# An antibody Fv against a UBP-type domain

The binder covered a surface made of exposed loops, the face of a helix and a patch of strands bearing aromatic side chains. The target was a UBP-type domain-containing protein from Percomorphaceae, possibly a single domain of it. All structures and binding effects were computed with a model, not measured.

Target sequence: LVDPLSWCPHLDAVKPVPPSGIDVFLPCQDCGSDAENWICLTCYQVFCGRYVNEHMVTHGAVSEHPLVLSFSDLSVWCYLNLLPLSILQVL

Starting Fv: VH: EVQLLESGGGLVQPGGSLRLSCAASGFTISNNYMAWVRQAPGKGLEWVSLLNHVTGRAYYADSVKGRFTISRDNSKNTLFLQMNRLRVEDTAVYFCVRDIGEFQGYLDLWGRGTLVTVSS VL: DIQMTQSPSTLSASVGDRVTMTCRASQTIYTYLAWYQQKPGKAPKLLIYQTSTLQSGIPSRFSGSGSGTEFTLTISSLQPDDVATYYCQQEFSSPTFGLGTKVEIK

The predicted pose of the binder on its target:
């Protein structure tokens, strides 16, 4: 479980989970890596982490979508504050 | 209080080995990205290695890849750096650091450092 | 690797002066840039992360700005306690650091 937060200013950027759900085994869509992937909670695109090929941090910077879910431990994080969010409030 | 304390530095000849330890208190290393950063005397800072606590994957700077191994013992809340085939250019103060990880990319907690001197 | 270039290498100023130092990255790092202060014999201390966000406990006279490849650390009114070497660090990828700017009091 992700520890809940009382408030995060970026929650408006979260969009509903697609009807197909979230497949935590999807590879990074830019490089195909299956290591350390994340999914954006605004557009639901999947990208690898900073120590792999930097595609999620690139996506965050380009799109300004602030919230992501880790495929490794299912935690939800905000880029600006490193704030763990309650998964019930987000998804 | 939250702190990191390195040990295991010392004088070693080229080709030798050392194992550095970093004891953490006030937080759990198994819940955090942990890394090593070094600073040669009078020089700047160089990232050495990182351990991803979630996946167990280790990452290394090219200058140490194949010679250094980062590891941990969660029961002792301790991070390690095994350094093999040491070279003179590995001479540095070695800092244990906490990396905030994917989202912020900065090093928020630093140990006091331990000096490794490689000379004949 | 992303190279970080700091200037000037040494900066001398008087107490109360506004002090500015720069950091340039060899490719865009967007806003993934941190600043550290290091005093002799001590570990570095985080000052600023994400270009401009002040770490808890850091005096408000410190500020950061920039994006892409060019970044600035400013001390609005230099104090004796600010004598130190300042390092920038990109955390877009595996970290790399600048060579530092040493700040001295005249």
């Amino acid at each position: 479980l992700v520890d809940p937060l009382s408030w995060c200013p970026h929650l408006d950027a979260v969009k509903p989970v697609p009807p197909s759900g979230i497949d935590v085994f999807l590879p990074c869509q830019d490089c195909g890596s299956d290591a350390e992937n994340w999914i954006c909670l605004t557009c639901y695109q999947v990208f690898c982490g900073r120590y792999v090929n930097e595609h999620m941090v690139t996506h965050g910077a380009v799109s300004e979508h602030p919230l992501v879910l880790s495929f490794s431990d299912l935690s939800v994080w905000c880029y600006l504050n490193l704030l763990p969010l309650s998964i019930l409030q987000v998804l | 209080e939250v702190q990191l304390l390195e040990s295991g530095g010392g004088l070693v000849q080229p080709g030798g080995s050392l194992r550095l330890s970093c004891a953490a208190s006030g937080f759990t290393i198994s819940n955090n990205y942990m890394a090593w950063v070094r600073q040669a005397p009078g020089k700047g800072l160089e990232w050495v290695s990182l351990l991803n606590h979630v996946t167990g994957r280790a990452y290394y700077a090219d200058s140490v890849k194949g010679r250094f191994t980062i590891s941990r013992d969660n029961s002792k809340n301790t991070l390690f750096l095994q350094m093999n085939r040491l070279r003179v250019e590995d001479t540095a103060v070695y800092f244990c650091v906490r990396d905030i990880g994917e989202f912020q990319g900065y090093l928020d907690l630093w140990g006091r450092g331990t000096l490794v001197t490689v000379s004949s | 690797d992303i190279q970080m270039t700091q200037s000037p290498s040494t900066l001398s100023a008087s107490v109360g002066d506004r002090v500015t130092m720069t950091c340039r990255a060899s490719q865009t790092i967007y806003t993934y840039l941190a600043w550290y202060q290091q005093k002799p014999g001590k570990a570095p201390k985080l000052l600023i992360y994400q270009t401009s966000t002040l770490q808890s406990g850091i005096p408000s006279r410190f500020s950061g700005s920039g994006s892409g490849t060019e970044f600035t650390l400013t001390i609005s009114s230099l104090q004796p306690d600010d004598v130190a070497t300042y390092y920038c660090q990109q955390e877009f990828s595996s970290p790399t650091f600048g060579l530092g700017t040493k700040v001295e009091i005249k």

Binder residues carry the prefix H: (heavy chain) or L: (light chain), and target residues have none. Numbering is sequential along each chain. Each mutant was built on and compared with the reference, the best design up to that point.

## The target's loops around Glu36, Arg50 and Tyr51

Mutant 1 combined H: arginine 57 to lysine, H: tyrosine 106 to tryptophan, L: tyrosine 32 to methionine and L: serine 93 to phenylalanine. It was inferior by the score. In the reference, H:Arg57 lay against Ala35 and Glu36, L:Tyr32 hydrogen-bonded to the Val57 backbone, L:Ser93 touched Glu54, and H:Tyr106 had no stable partner. The mutant could not be placed reliably, so the cause stayed unresolved.

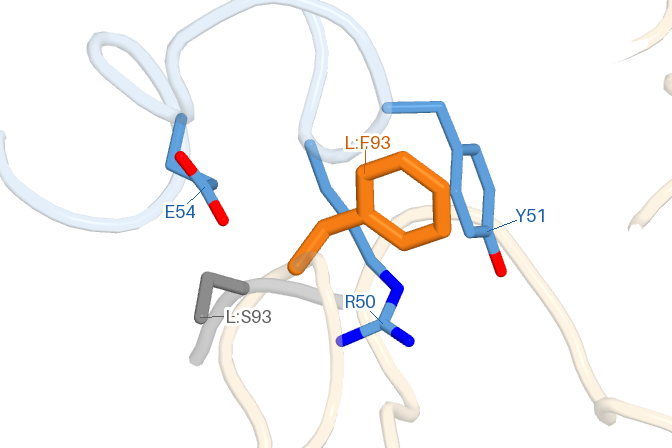
L: serine 93 to phenylalanine near Arg50, Tyr51 and Glu54, with the old side chain gray, the new one orange and target residues blue. In every panel, a dashed line is a polar contact in that particular model; the description keeps to bonds found in a majority of the models.

Mutant 2 carried H: leucine 50 to valine, H: aspartate 99 to glycine and H: isoleucine 100 to tyrosine, and was predicted to be neutral. H:Val50 still met Tyr51, and H:Tyr100 grazed Trp77. The glycine lost the aspartate's salt bridge to Arg50 and hydrogen bond to Tyr51, suggesting that these were either dispensable or compensated.

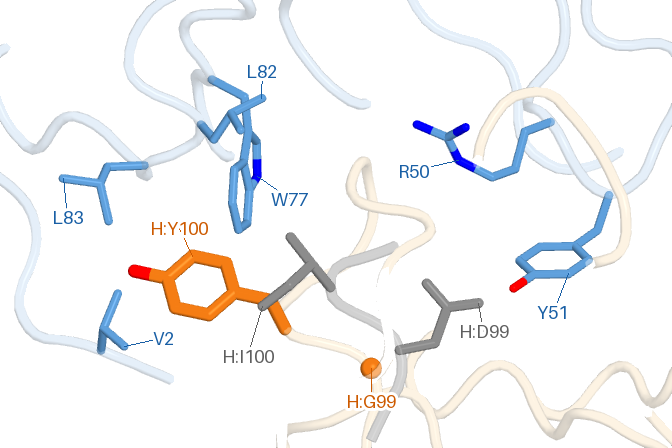
H: isoleucine 100 to tyrosine and H: aspartate 99 to glycine, with Arg50, Tyr51 and Trp77.

Mutant 3, H: asparagine 52 to arginine, left predicted affinity about the same. A hydrogen bond to Glu36 gave way to salt bridges with Glu36 and Asp73 and a hydrogen bond to Ser70. However, H:Val54 left Ser72 and H:Thr55 lost its bond to Glu36, which may have cancelled the benefit of pairing charges.

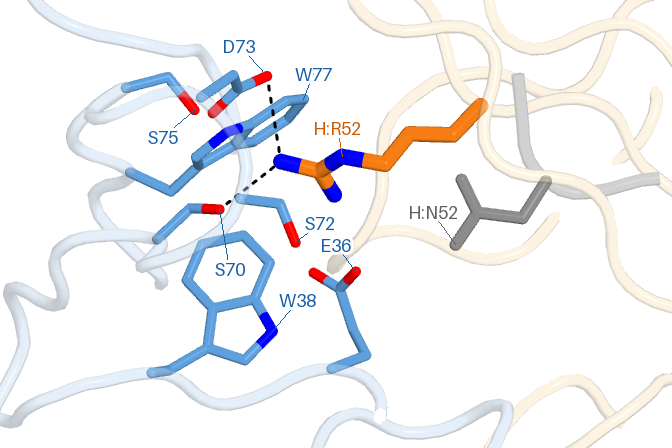
H: asparagine 52 to arginine, with Glu36, Ser70 and Asp73.

In mutant 4, H: aspartate 99 to methionine, H: glutamate 102 to leucine and H: phenylalanine 103 to glutamate gave a predicted loss. No dependable complex emerged. The two original acids had bonded to Arg50, while H:Phe103 had rested on Trp38, Val68, Trp77 and Tyr79. A charge on that hydrophobic patch was plausibly costly, though it was not tested alone.

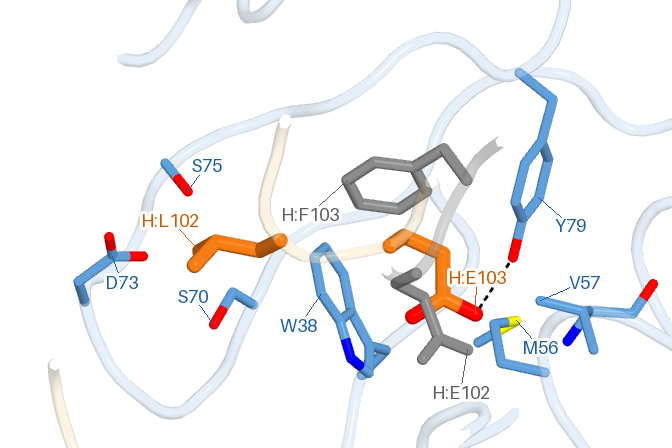
H: phenylalanine 103 to glutamate and H: glutamate 102 to leucine, with Trp38, Asp73 and Tyr79.

Mutant 5, H: tyrosine 59 to histidine, was level with the reference by the score. The smaller polar ring kept the hydrogen bond to Glu36 and the packing on Tyr51. It added a bond to the Tyr51 backbone while H:Thr55 lost one to Glu36, apparently an even exchange.

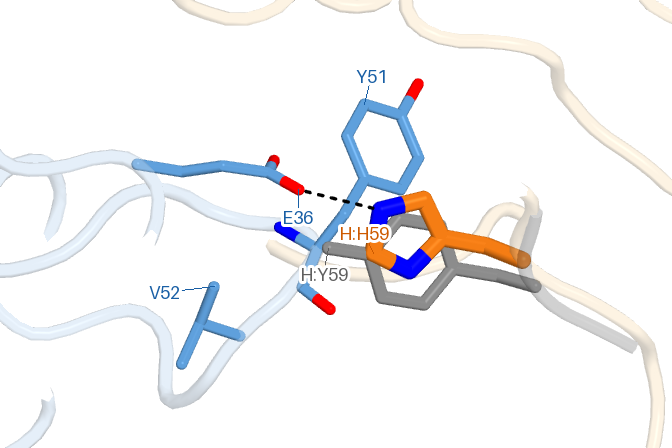
H: tyrosine 59 to histidine, with Glu36, Tyr51 and Val52.

## The helix face and neighbouring loops

Mutant 6 joined H: glutamate 102 to aspartate, H: tyrosine 106 to glutamate, L: tyrosine 30 to asparagine and L: serine 94 to glutamate. It was expected to reduce affinity greatly, and its binding geometry was uncertain. Previously, H:Glu102 had reached Trp38 and the Arg50 backbone, L:Tyr30 had covered Thr58, Ala61 and Val62, and L:Ser94 had brushed Tyr51. Removing the ring from the helix or adding acids near an acidic target could have contributed.

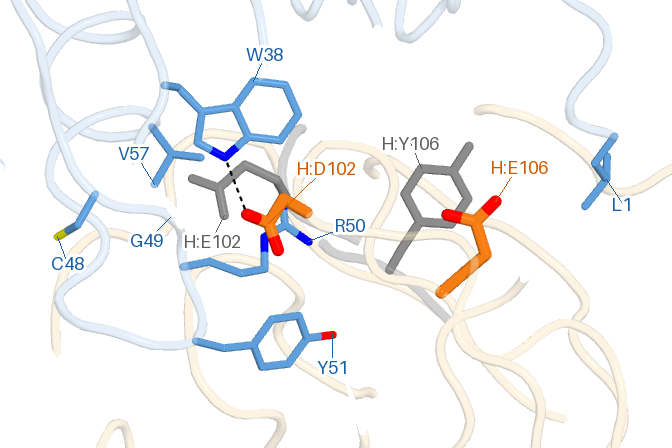
H: glutamate 102 to aspartate and H: tyrosine 106 to glutamate, with Leu1, Trp38 and Arg50.

Mutant 7 comprised H: phenylalanine 103 to leucine, H: tyrosine 106 to valine, L: tyrosine 32 to arginine and L: phenylalanine 92 to leucine. The set was predicted to be neutral. H:Leu103 held the hydrophobic patch except for Trp38, L:Arg32 lost the bond to the Val57 backbone but reached Tyr79, and L:Leu92 only skimmed the helix. H:Val106 stayed off the target, while H:Gln104 gained hydrogen bonds to the target's backbone.

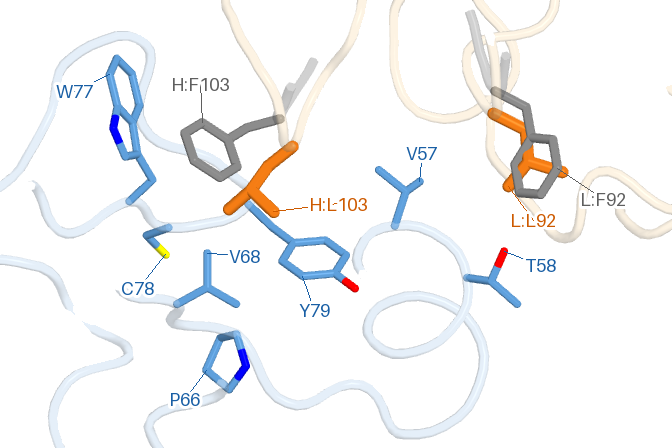
H: phenylalanine 103 to leucine and L: phenylalanine 92 to leucine, with Val57, Trp77 and Tyr79.

Mutant 8 isolated L: phenylalanine 92 to leucine, which was predicted to be beneficial and became the reference. The ring had pressed against Glu54, Val57 and Thr58, whereas leucine touched these and Arg50 only lightly. Lighter contact did not itself explain the gain, although less bulk may have eased the fit. The other mutations of mutant 7 had apparently offset this benefit as a group.

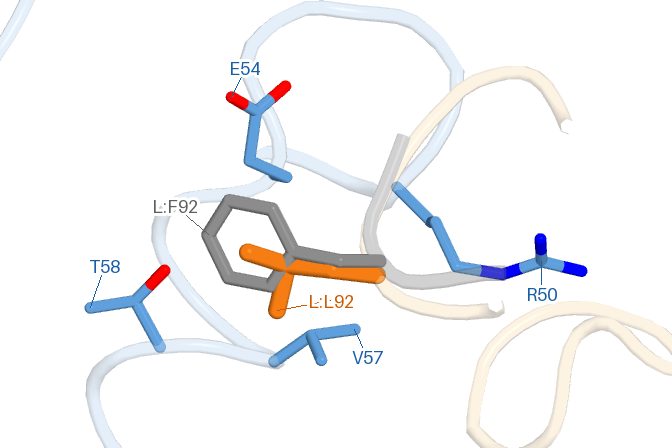
L: phenylalanine 92 to leucine, with Arg50, Glu54, Val57 and Thr58.

Mutant 9, L: serine 94 to lysine, brought no clear predicted change and was not kept. Both side chains lay against Tyr51, and the new charge found no salt bridge on the target.

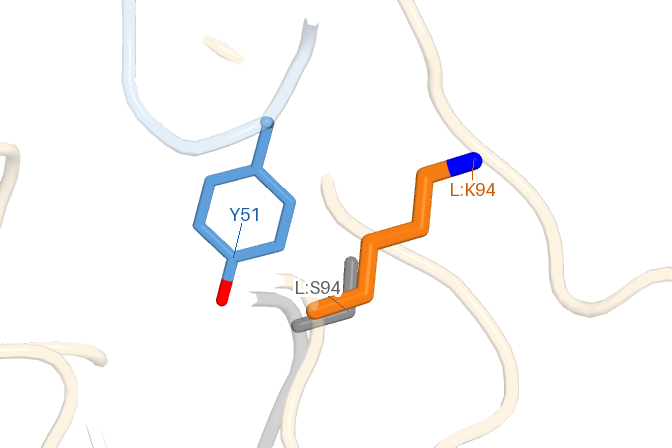
L: serine 94 to lysine beside Tyr51.

Mutant 10 contained H: tyrosine 59 to asparagine, H: arginine 98 to proline, H: glycine 105 to serine and L: tyrosine 49 to aspartate. The result was a large predicted loss. In the reference, H:Tyr59 hydrogen-bonded to Glu36 and rested against it and Tyr51, H:Gly105 and L:Tyr49 brushed Arg50 and Leu82 respectively, and H:Arg98 had no lasting target contact. Losing the ring at H:59 or distorting the base of CDR-H3 with proline may have contributed, but the mutant's placement was too uncertain to tell.

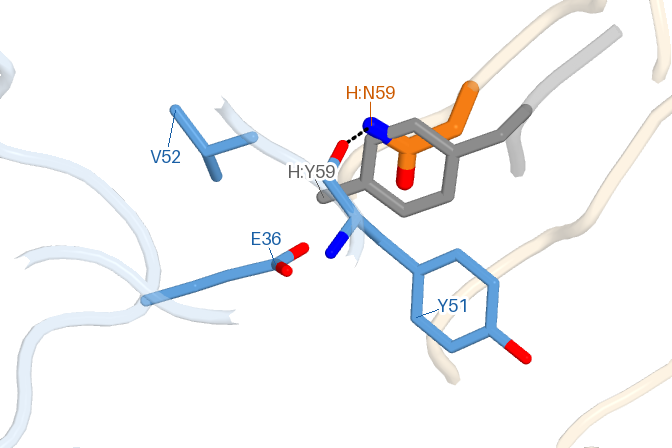
H: tyrosine 59 to asparagine, with Glu36, Tyr51 and Val52.

## The aromatic patch and its borders

Mutant 11 brought together H: asparagine 32 to histidine, H: asparagine 52 to arginine and H: phenylalanine 103 to isoleucine. It was predicted to be deleterious. H:Ile103 kept Trp77 and Tyr79 but gave up Trp38, Met56, Val57 and Val68. H:Arg52 formed a salt bridge with Glu36 as H:Val54 and H:Thr55 lost packing, and H:His32 grazed Val2. Either loss of packing could have mattered.

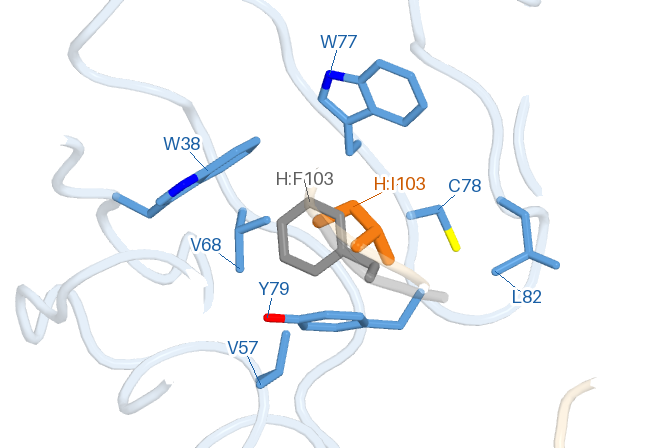
H: phenylalanine 103 to isoleucine, with Trp38, Val68, Trp77 and Tyr79.

Mutant 12 paired H: phenylalanine 103 to isoleucine with L: threonine 31 to lysine, L: glutamine 55 to glutamate and L: serine 94 to lysine. It was superior by the score, and all four mutations entered the reference. H:Ile103 covered less than the ring had, but met Trp77, Tyr79 and Leu82, and its backbone hydrogen-bonded to Arg50. L:Lys94 stayed on Tyr51, while L:Lys31 and L:Glu55 made no lasting target contact. A reseated CDR-H3 loop may have helped, but no single mutation could be credited.

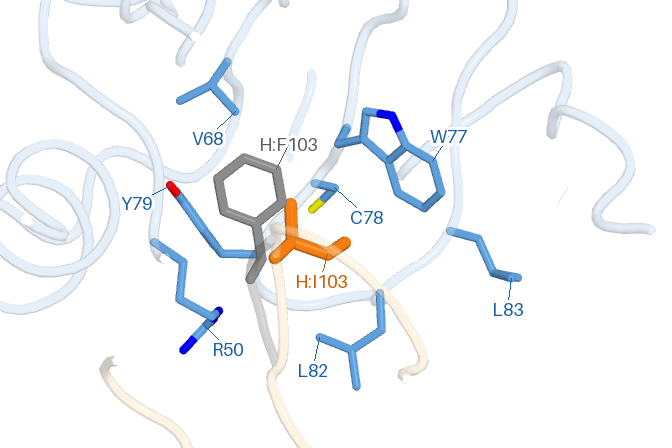
H: phenylalanine 103 to isoleucine, with Arg50, Trp77, Tyr79 and Leu82.

Mutant 13 repeated H: asparagine 52 to arginine on this new reference, where it was expected to reduce affinity. Arginine paired with Glu36 but missed the bonds to Asp73 and Ser70 seen in mutant 3. H:Val54 left Ser72, and H:Thr55 left Glu36. In every background, this long side chain seemed to gain its salt bridge at its neighbours' expense.

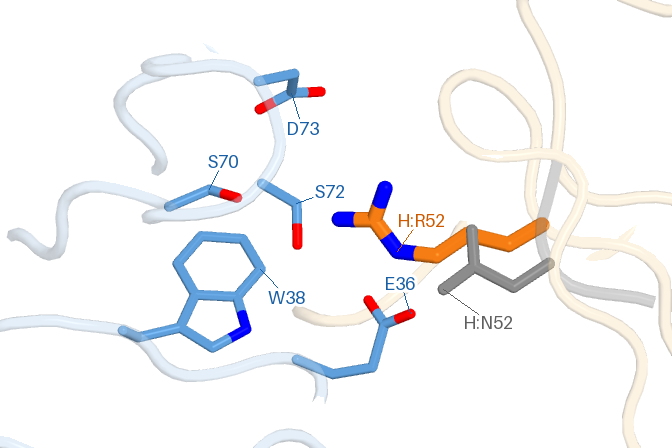
H: asparagine 52 to arginine, with Glu36, Ser72 and Asp73.

Mutant 14, H: asparagine 32 to histidine, was predicted to be neutral. Only a faint contact with Leu1 disappeared, consistent with a peripheral position that contributed little.

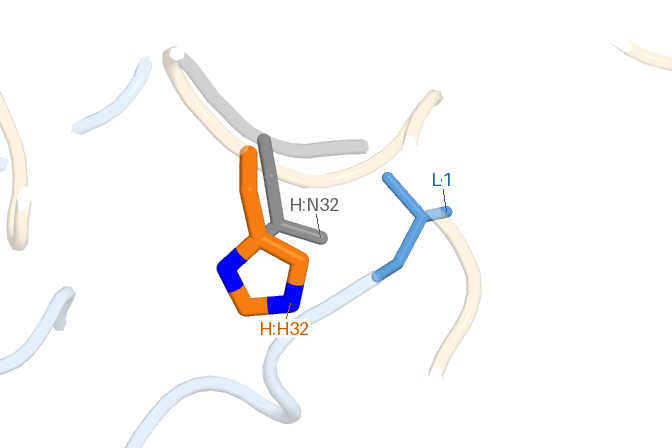
H: asparagine 32 to histidine near Leu1.

## The CDR3 loops at Arg50

Mutant 15, L: glutamate 91 to aspartate, was inferior by the score. Both residues hydrogen-bonded to Arg50 through their backbone, so the contacts did not explain why the shorter acid fared worse.

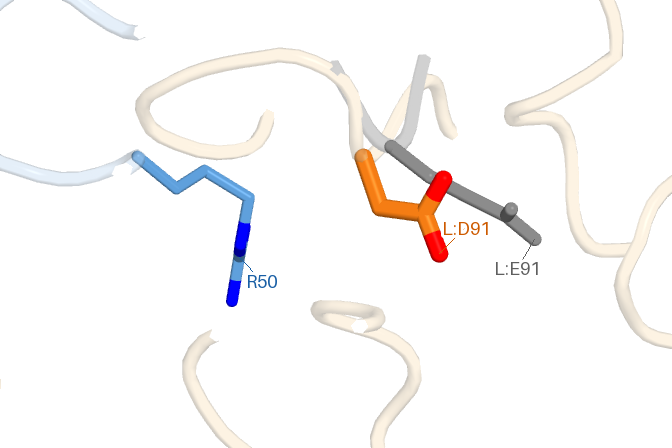
L: glutamate 91 to aspartate beside Arg50.

Mutant 16 combined H: glycine 101 to threonine, H: glutamine 104 to valine and H: glycine 105 to alanine. It was expected to enhance affinity and became the reference. Where glycine had only brushed Arg50, H:Thr101 made a backbone hydrogen bond to it and leaned on Trp77. H:Val104 also bonded to Arg50 through its backbone, kept Leu82 and added Tyr79, while H:Ala105 remained marginal. H:Glu102 shifted to bond with Ser75, close to the like charge of Asp73. Replacing flexible glycines and adding branched side chains may have steadied the loop, though the mutations were not separated.

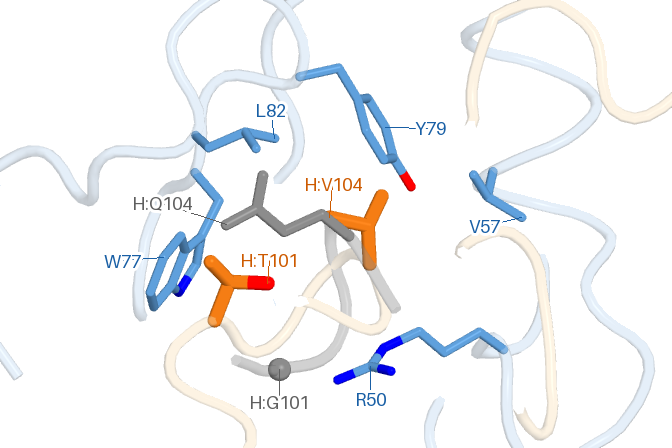
H: glutamine 104 to valine and H: glycine 101 to threonine, with Arg50, Trp77, Tyr79 and Leu82.

## The whole interface

Mutant 16 was the best design, far superior to the start by the score, with a moderately confident predicted interface. It carried H:Thr101, H:Ile103, H:Val104, H:Ala105, L:Lys31, L:Glu55, L:Leu92 and L:Lys94.

Final Fv: VH: EVQLLESGGGLVQPGGSLRLSCAASGFTISNNYMAWVRQAPGKGLEWVSLLNHVTGRAYYADSVKGRFTISRDNSKNTLFLQMNRLRVEDTAVYFCVRDITEIVAYLDLWGRGTLVTVSS VL: DIQMTQSPSTLSASVGDRVTMTCRASQTIYKYLAWYQQKPGKAPKLLIYQTSTLESGIPSRFSGSGSGTEFTLTISSLQPDDVATYYCQQELSKPTFGLGTKVEIK

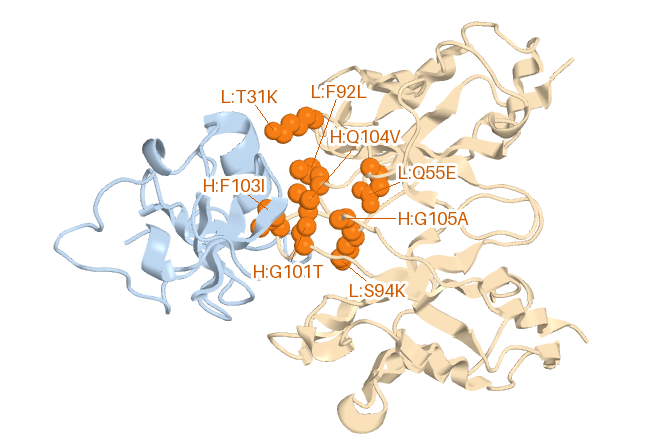
The final complex, with the target pale blue, the binder pale orange and side chains that differ from the start as orange spheres.

The predictions favored a CDR-H3 loop that offered backbone hydrogen bonds to Arg50 and laid compact, branched side chains (H:Thr101, H:Ile103 and H:Val104) over Trp77, Tyr79 and Leu82. Around Glu36, they favored keeping the uncharged hydrogen-bond donors H:Asn52, H:Thr55 and H:Tyr59, with histidine tolerated at H:59. At the helix they preferred leucine to phenylalanine at L:92, the only predicted gain traced to a single mutation, with L:Tyr30 and L:Tyr32 retained alongside.

They argued against arginine at H:52 and aspartate at L:91. Less certainly, since these came only in combinations, they disfavored a charge at H:103, proline at H:98 and replacing interface tyrosines with small polar or acidic residues.